# Tuning a nanobody against a Saclayvirus HNH homing endonuclease

The target was an HNH homing endonuclease from an unclassified Saclayvirus, or possibly one domain of it: MQTSTKYDVGFDSDGLLVSPNGILYKGDGSIRTLYDNGKGYKFVRIHKRGTKEAKQFYVHRLVAEMFIGCVDGLQVNHIDGDKSNNCVSNLEIVTPKENIKHSHETGLSKPRRKYGSTEFRSDKVFTQAYLFVKIGVGNITQIAESLNMSRTTLSSVMNKRTHARLTNMLDEVFNL

The starting binder was this 112-residue nanobody (VHH): EVQLVESGGGLVQAGGSLRLSCVASGIDVFNNALAWYRQPPGNERDWVATILYSFTAYADSVKGRFTVSRDNAKNTLYLQMNSLEPEDTATYYCWDKENNIWGQGTLVTVSS

Predicted complex (target, then binder):
């Protein structure tokens, strides 16, 4: 049973689901259109529901923040130099000081990962999956496919057979 | 040790705006689910808004008027309150469910 939505996802309107492969989806499982800032960096535009207002979010920063760690005040670099390759394995979070040093040596920055709290990173995919299904923006099949997990795995999460500590916390803090 | 400290409360006229801050220590505001609650005088605490990663949610009574956000570099959670009504008068708290930690609260009074 889907409940009416109390929840606006992201900067609002039609949802944002971030995959570790660098593909971004709307809440209905459709692929978000990528734009280029003119220098090769890809971004998405997310519109506030019922308005013409939109904000731009760089893909590499969204992927890094979701799966690696906090990016505020830091740089996110493409390891192979291909700015269109936003797979998490091609991303690194570096300080400006480290980035400058590596640019002088190699022309590319060296990896220096910075991690946020670790208690949610291994569960970030399940958090996205649970919340999108729970608030009715996508069904189990659509969301599981978008996040490259089996429908059975996600069904177990939705039924609290697995990851119940995480999903019970999400229910409480999101008032679901 | 987890600590949450709210600020920014005060007296504001109906229709006005106010921004509350919640400075966190001992947790990372991006990777922990944080919420705003409010307690009107003589009443129970009511849920206002929640943020985790890119997800936000709002109580129906504040949707469209309030916006929760954060500044991860300052480890600070914000609540931007616009179009304030006298019914918004309350002590506002930020909350970390995982650690069951509340801030001390900041009082918002909306005059008619």
């Amino acid at each position: 049973m889907q409940t009416s939505t109390k929840y606006d996802v992201g900067f609002d309107s039609d949802g944002l689901l971030v995959s570790p492969n660098g593909i971004l989806y709307k809440g209905d499982g459709s692929i978000r259109t990528l734009y280029d800032n003119g220098k090769g960096y890809k971004f998405v535009r997310i519109h506030k529901r019922g308005t013409k207002e939109a904000k731009q979010f760089y893909v590499h920063r969204l992927v890094a923040e979701m799966f690696i760690g906090c990016v505020d005040g830091l740089q996110v670099n493409h390891i192979d130099g291909d700015k269109s390759n936003n797979c998490v394995s091609n991303l690194e979070i570096v300080t400006p000081k480290e980035n400058i040093k590596h640019s002088h040596e190699t022309g590319l920055s060296k990896p220096r990962r910075k991690y946020g709290s670790t208690e949610f990173r291994s569960d970030k995919v399940f958090t996205q999956a649970y919340l999108f299904v729970k608030i009715g923006v996508g069904n189990i099949t659509q969301i599981a496919e978008s996040l490259n997990m089996s429908r059975t795995t996600l069904s177990s999460v939705m039924n609290k057979r697995t990851h119940a500590r995480l999903t019970n916390m999400l229910d409480e803090v999101f008032n679901l | 040790e987890v600590q949450l400290v709210e600020s920014g409360g005060g007296l504001v006229q109906a229709g006005g705006s106010l921004r509350l801050s919640c400075v966190a220590s001992g947790i990372d505001v991006f990777n922990n689910a944080l919420a705003w609650y409010r307690q009107p005088p003589g009443n129970e605490r009511d849920w206002v808004a929640t943020i985790l990663y890119s997800f936000t949610a709002y109580a129906d009574s504040v949707k469209g008027r309030f916006t929760v956000s954060r500044d991860n570099a300052k480890n600070t959670l914000y609540l931007q309150m616009n179009s304030l009504e006298p019914e918004d008068t309350a002590t506002y708290y930020c909350w970390d469910k995982e650690n069951n930690i509340w801030g001390q609260g900041t009082l918002v009074t909306v005059s008619s």

Residues are numbered sequentially along each chain, not by an antibody scheme. All structures here were computed, so every effect on binding is a prediction rather than a measurement.

The site was largely helical. The binder's CDR2 lay against target Lys124, Thr127 and Gln128 and a hydrophobic patch formed by Leu131, Phe132, Val173 and Phe174. CDR1 reached target Glu65, while CDR3 formed a salt bridge with target Glu172.

## Round 1: p.Thr50Gly + p.Thr56Tyr

Both mutations fell in CDR2. Binder Thr50 had rested against target Val173 and Phe174, hydrogen-bonding to the Val173 backbone, while binder Thr56 only grazed target Asp8 and Phe174.

The variant was predicted to bind more tightly and became the running best. The binder shifted, with Tyr56 meeting target Lys6 and Tyr7 and binder Phe55 gaining target Thr127. Gly50 made little contact, but it may have freed room for that shift. Neither mutation could be credited alone.

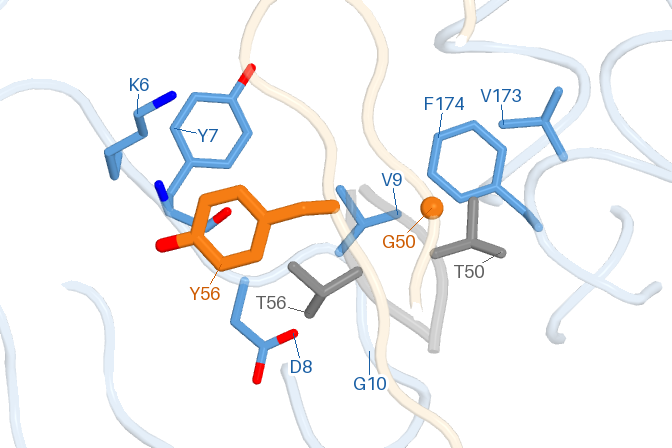
Binder p.Thr56Tyr and p.Thr50Gly, with old side chains in gray, new ones in orange, and target residues including Lys6, Tyr7, Val173 and Phe174 in blue. Each close-up shows one of several predicted models, with close polar atoms joined by dashes; the description keeps to bonds found in a majority of the models.

## Round 2: p.Phe30Tyr + p.Ser54Tyr + p.Lys97Arg

Phe30 in CDR1 had touched target Glu65 and Cys70, and Ser54 in CDR2 had touched target Tyr7. Lys97 in CDR3 lay along target Met169 and Val173, salt-bridged to Glu172.

Predicted affinity was higher, and all three were carried forward. Binder Tyr54 contacted target Val9, Val18 and Met66 and hydrogen-bonded to Gln128 and the Leu16 backbone. Binder Tyr30 added a hydrogen bond to the target's Glu65 backbone, and binder Arg97 preserved the salt bridge. The added packing and polar contacts plausibly helped together.

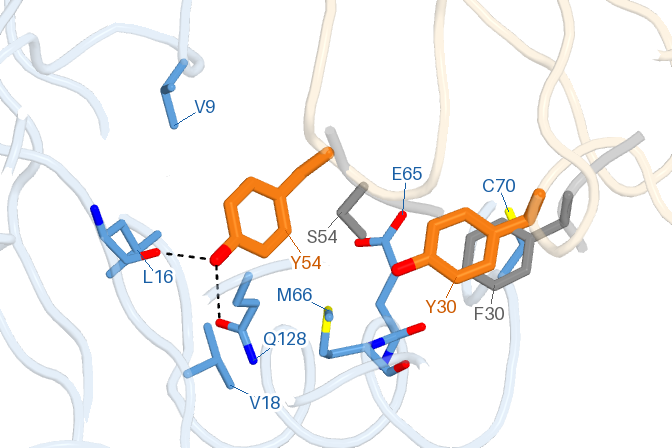
Binder p.Ser54Tyr and p.Phe30Tyr beside target Val9, Val18, Glu65, Met66 and Gln128.

## Round 3: p.Tyr56Ile

In the running best, CDR2's Tyr56 now sat against target Asp8, their backbones hydrogen-bonded.

The mutation was predicted to be neutral, and Tyr56 stayed. In a shifted pose, Ile56 met target Val9, binder Tyr54 gained target Leu62, and binder Tyr30 lost target Gly69 and Cys70. The gains and losses seemingly cancelled.

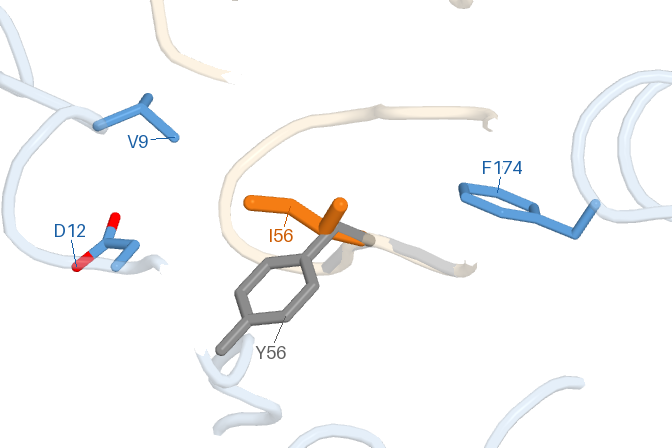
Binder p.Tyr56Ile near target Val9, Asp12 and Phe174, with the old binder overlaid on the new pose.

## Round 4: p.Gly50Ile

CDR2's Gly50 had only brushed target Val173 and Phe174.

Isoleucine was predicted to be strongly deleterious and was dropped. No reliable bound pose emerged, so contacts offered no explanation. Its bulky, branched side chain may not have fitted so close to the target.

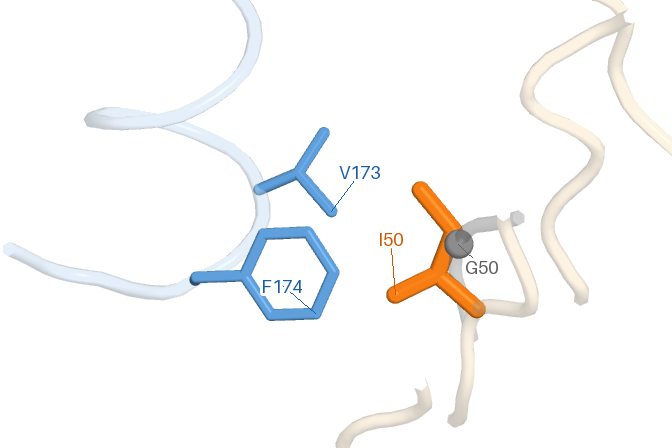
Binder p.Gly50Ile with target Val173 and Phe174.

## Round 5: p.Tyr30Lys + p.Leu34Met + p.Tyr53Ile + p.Tyr54Phe

In CDR1, Tyr30 had covered target Glu65, Gly69 and Cys70, and Leu34 scarcely reached target Val173. In CDR2, Tyr53 leaned on target Lys124 and Thr127, while Tyr54 held its hydrogen bonds and its contacts with target Val9, Val18 and Met66.

Predicted affinity was much lower, leaving the running best unchanged. Binder Lys30 formed salt bridges with target Glu65 and Asp72, but binder Ile53 lost target Thr127. Binder Phe54 traded its earlier hydrogen bonds for a backbone bond with target Gly10. Surface salt bridges compete with water and may not have repaid the lost aromatic packing.

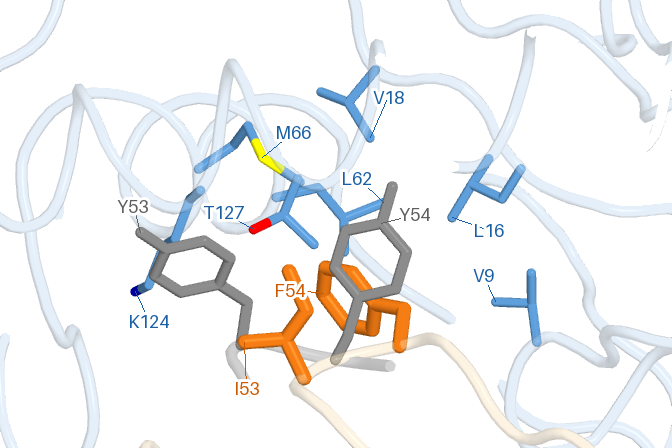
Binder p.Tyr54Phe and p.Tyr53Ile among target Val9, Leu62, Met66, Lys124 and Thr127.

## Round 6: p.Arg97Leu + p.Glu98Arg

In CDR3, Arg97 had paired with target Glu172, and Glu98 had rested on target Met169.

Together the mutations were predicted to impair binding, and neither was kept. Leu97 still touched target Met169, Glu172 and Val173 but could not form the salt bridge. Binder Arg98 only skimmed target Arg165, a like charge. Poorer charge matching was a likely cause, although binder Tyr30 and Tyr54 also lost contacts.

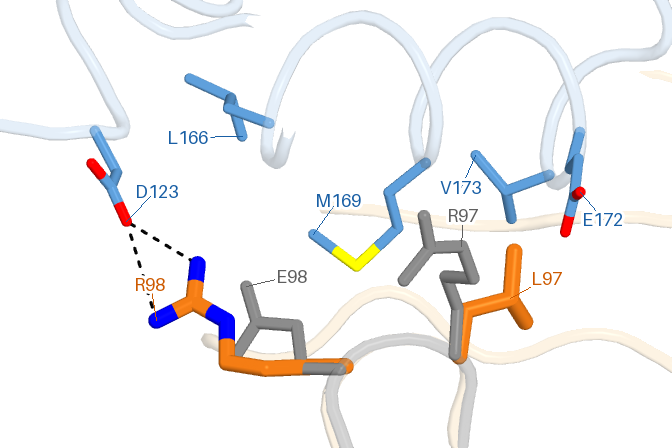
Binder p.Arg97Leu and p.Glu98Arg near target Met169, Glu172 and Val173, with the old binder overlaid on the new pose.

## Round 7: p.Tyr30Ile + p.Tyr53Phe + p.Tyr54Lys + p.Arg97Ile

These mutations spanned all three CDRs. Binder Tyr30 had engaged target Glu65, Tyr53 the target's Lys124 and Thr127, Tyr54 the patch around target Met66, and Arg97 the target's Glu172.

The variant was predicted to bind far more weakly and was discarded. The pose moved, Ile30 had no stable partner, and Ile97 lacked the salt bridge. Binder Lys54 paired with target Glu65 but gave up Val18 and Met66. Binder Phe53 kept its neighbours and added target Asp123, so the damage probably arose elsewhere.

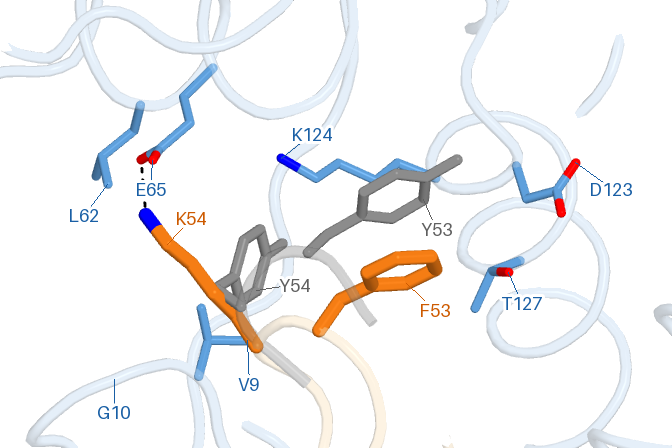
Binder p.Tyr54Lys and p.Tyr53Phe with target Val9, Glu65, Asp123, Lys124 and Thr127.

## Round 8: p.Leu52Trp

CDR2's Leu52 had nestled against target Phe174.

Tryptophan was predicted to be harmful, so leucine remained. Trp52 kept target Phe174 and also reached Thr127, Leu166, Met169 and Leu170, so the contacts did not explain the loss. The large ring may have crowded the site.

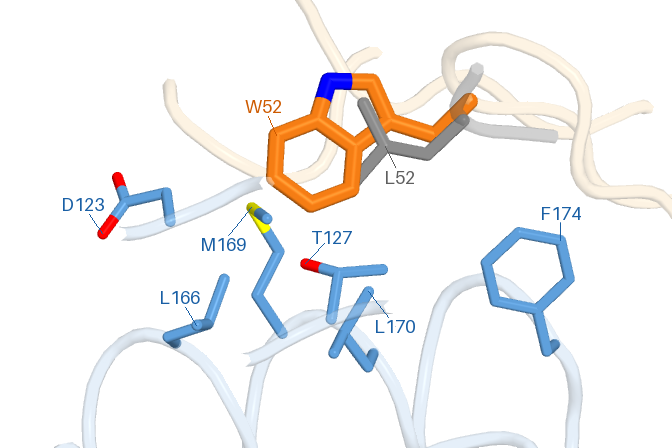
Binder p.Leu52Trp among target Thr127, Leu166, Met169, Leu170 and Phe174.

## Round 9: p.Phe55Pro

Phe55 in CDR2 had spread across target Thr127, Gln128, Leu131, Phe132 and Phe174.

With proline, predicted affinity was far lower, and the running best stood. Pro55 retained only target Leu131 and Phe174, and binder Tyr54 lost target Val18. Proline probably filled less of the patch, and its constrained backbone may have distorted the loop.

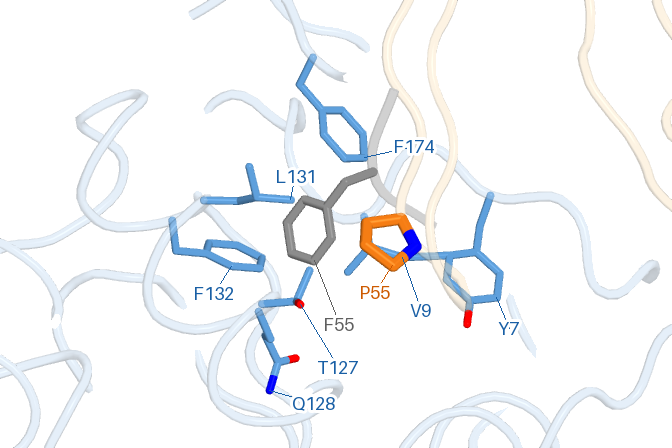
Binder p.Phe55Pro facing target Thr127, Gln128, Leu131, Phe132 and Phe174.

## Round 10: p.Tyr53Pro

CDR2's Tyr53 had lain across target Lys124 and Thr127.

This mutation was predicted to impair binding severely and was not retained. Pro53 lost both partners and merely grazed target Glu65, while contacts made by binder Tyr30 and Tyr54 rearranged. The missing aromatic ring, an altered loop shape, or both could have been responsible.

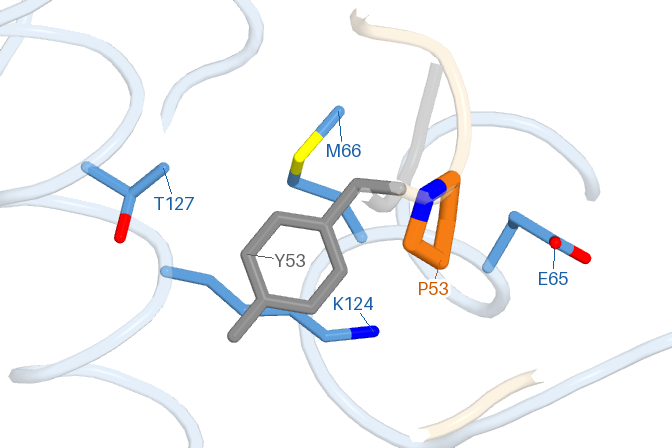
Binder p.Tyr53Pro with target Glu65, Met66, Lys124 and Thr127.

## Round 11: p.Asn31His + p.Leu52Met

Asn31 in CDR1 had made faint contact with target Lys124, and Leu52 in CDR2 sat on target Phe174.

The variant was predicted to bind more weakly and was set aside. Binder His31 met target Phe120 and binder Met52 added target Leu166 and Met169, while binder Tyr54 lost target Val18. As in round 8, a longer reach from position 52 accompanied a loss, hinting that leucine fitted better, although His31 was not tested separately.

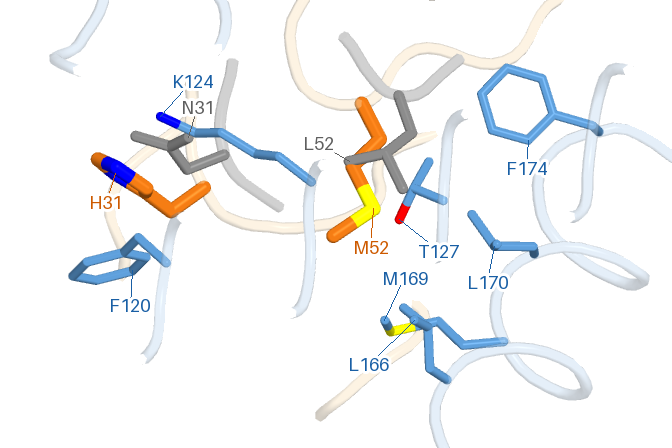
Binder p.Leu52Met and p.Asn31His near target Phe120, Lys124, Leu166, Met169 and Phe174.

## Round 12: p.Tyr30Phe + p.Asn31His + p.Phe55Leu + p.Tyr56Ile

In CDR1, Tyr30 had hydrogen-bonded to the backbone of target Glu65, and Asn31 hardly touched target Lys124. In CDR2, Phe55 covered the patch around target Leu131, and Tyr56 shared a backbone hydrogen bond with target Asp8.

The combination was predicted to be beneficial and became the running best. This time His31 hydrogen-bonded to the backbones of target Glu65 and Met66, with binder Phe30 packed against the same residues. Binder Leu55 kept most of its patch, Ile56 made only light contact, and Tyr54 gained packing with target Leu16 and Leu62. His31 may have made up for the hydrogen bond lost at position 30, but no single contribution was isolated.

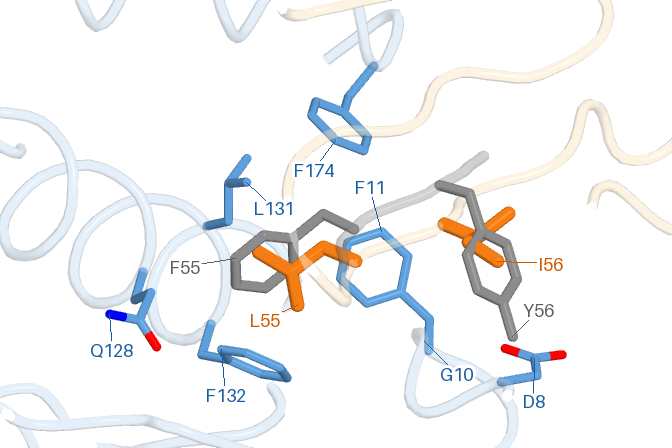
Binder p.Phe55Leu and p.Tyr56Ile beside target Asp8, Gln128, Leu131, Phe132 and Phe174.

## Round 13: p.Tyr54Ser

This mutation restored the starting residue in CDR2. Tyr54 had by now been touching target Leu16, Val18, Leu62 and Met66, with hydrogen bonds to Glu65 and the Gly10 and Leu62 backbones.

Serine was predicted to improve binding and was carried forward. The binder resettled, forming backbone-to-backbone hydrogen bonds from Ser54 to target Tyr7 and from Ile56 to target Tyr7 and Val9. Binder Leu55 gained target Tyr7, binder Phe30 moved onto target Gly69 and Cys70, and binder His31 lost its hydrogen bonds. The small side chain probably let CDR2 pair with the target's N-terminal loop, outweighing the tyrosine's contacts in this background.

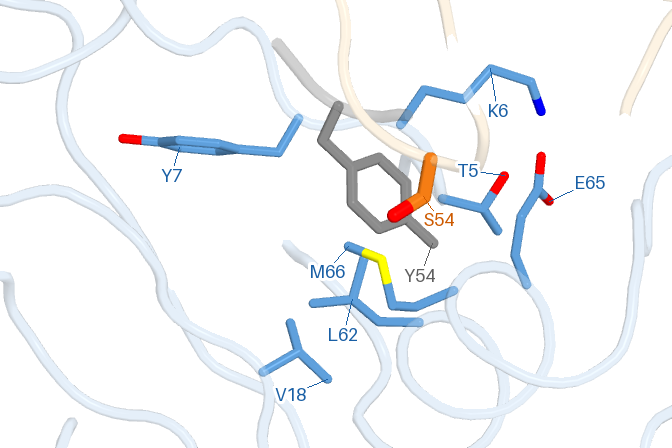
Binder p.Tyr54Ser with target Tyr7, Val18, Leu62, Glu65 and Met66.

## Round 14: p.Phe30Leu + p.Gly50Trp + p.Leu55Ile + p.Ile56Phe

CDR1's Phe30 had rested on target Glu65, Gly69 and Cys70. In CDR2, Gly50 skimmed target Val173 and Phe174, Leu55 contacted target Tyr7, Val9, Met66, Gln128 and Phe174, and Ile56 ran along the target's N-terminal loop.

The set was predicted to be very harmful and was rejected. The variant could not be placed reliably, leaving no contacts to interpret. Given round 4, bulk at position 50 was a reasonable suspect.

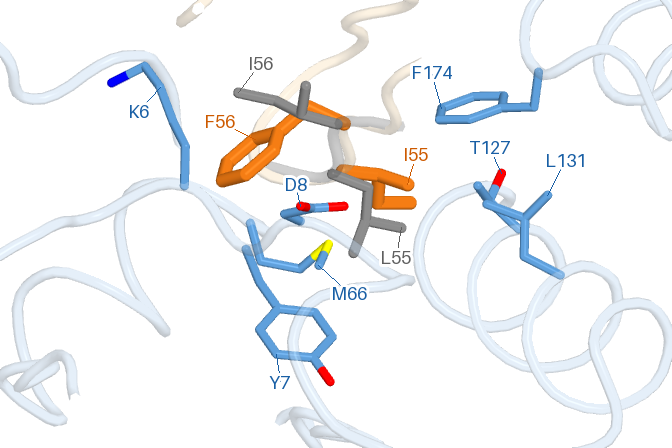
Binder p.Leu55Ile and p.Ile56Phe near target Lys6, Tyr7, Met66 and Phe174, with the variant superimposed on the earlier pose.

## Round 15: p.Leu52Arg + p.Tyr53Gln + p.Tyr58Phe + p.Glu98Gln

In CDR2, Leu52 had touched target Phe174, Tyr53 the target's Lys124 and Thr127, and Tyr58 the target's Asp8. CDR3's Glu98 was salt-bridged to target Arg165 and lay against Met169.

Predicted affinity was sharply lower, and none of these was kept. The modelled complex was too uncertain to show why. A charge beside target Phe174, the lost ring at binder position 53 and the lost salt bridge could each have contributed.

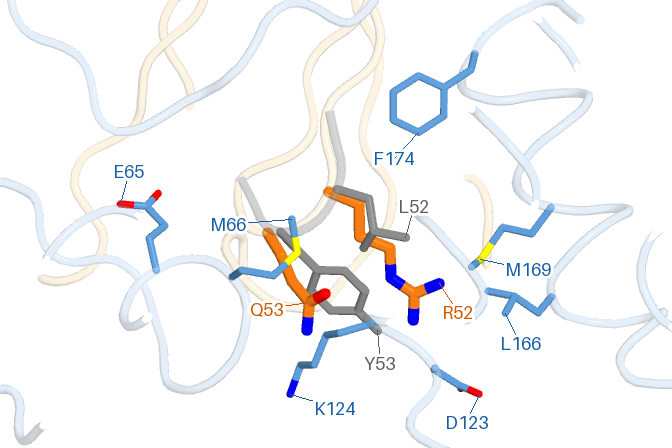
Binder p.Leu52Arg and p.Tyr53Gln near target Lys124, Met169 and Phe174, with the variant superimposed on the earlier pose.

## Round 16: p.Gly50Thr + p.Leu55Phe

Both mutations restored starting CDR2 residues. Gly50 had lightly touched target Val173 and Phe174, while binder Leu55 sat among target Tyr7, Val9, Met66, Gln128 and Phe174.

The variant was predicted to bind much more weakly, so the running best held. It yielded no dependable pose to explain the result. Thr50 and Phe55 had both contacted the target in the starting design, so their fit apparently depended on the surrounding sequence.

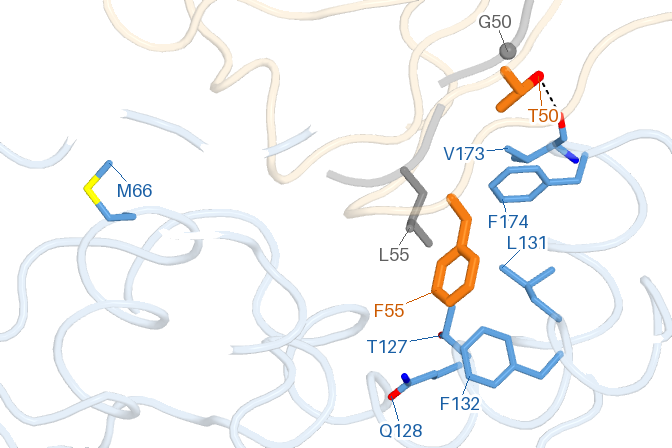
Binder p.Leu55Phe and p.Gly50Thr near target Met66, Gln128, Val173 and Phe174, with the variant superimposed on the earlier pose.

## The resulting design and what the predictions favored

The overall best came from round 13 and was predicted to bind far more tightly than the start: EVQLVESGGGLVQAGGSLRLSCVASGIDVFHNALAWYRQPPGNERDWVAGILYSLIAYADSVKGRFTVSRDNAKNTLYLQMNSLEPEDTATYYCWDRENNIWGQGTLVTVSS

Its net change was p.Asn31His + p.Thr50Gly + p.Phe55Leu + p.Thr56Ile + p.Lys97Arg, and its interface was modelled with confidence.

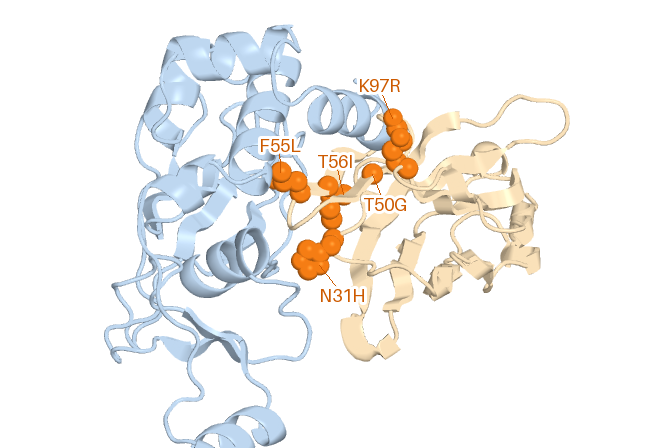
The whole final complex, with the target pale blue, the binder pale orange, and side chains that differ from the start as orange spheres.

The predictions favored an interface carried by CDR2. That meant glycine at 50, leucine at 52 against target Phe174, an aromatic ring at 53 over target Lys124 and Thr127, and a hydrophobic residue such as leucine at 55. In the final background they preferred a small serine at 54, with the backbones of 54 and 56 bonded to the target's N-terminal loop. Around that core they favored an aromatic residue at 30 near target Glu65, a positive charge at 97 for target Glu172 and glutamate at 98 for target Arg165, though those positions were only changed in combinations.

The predictions argued against bulk at 50, longer or larger side chains at 52, proline at 53 or 55, and removing the CDR3 salt bridges. Nor did they reward extra contacts as such: Trp52 and Tyr54 each touched more of the target than Leu52 and Ser54, yet gave lower predicted affinity in direct comparisons.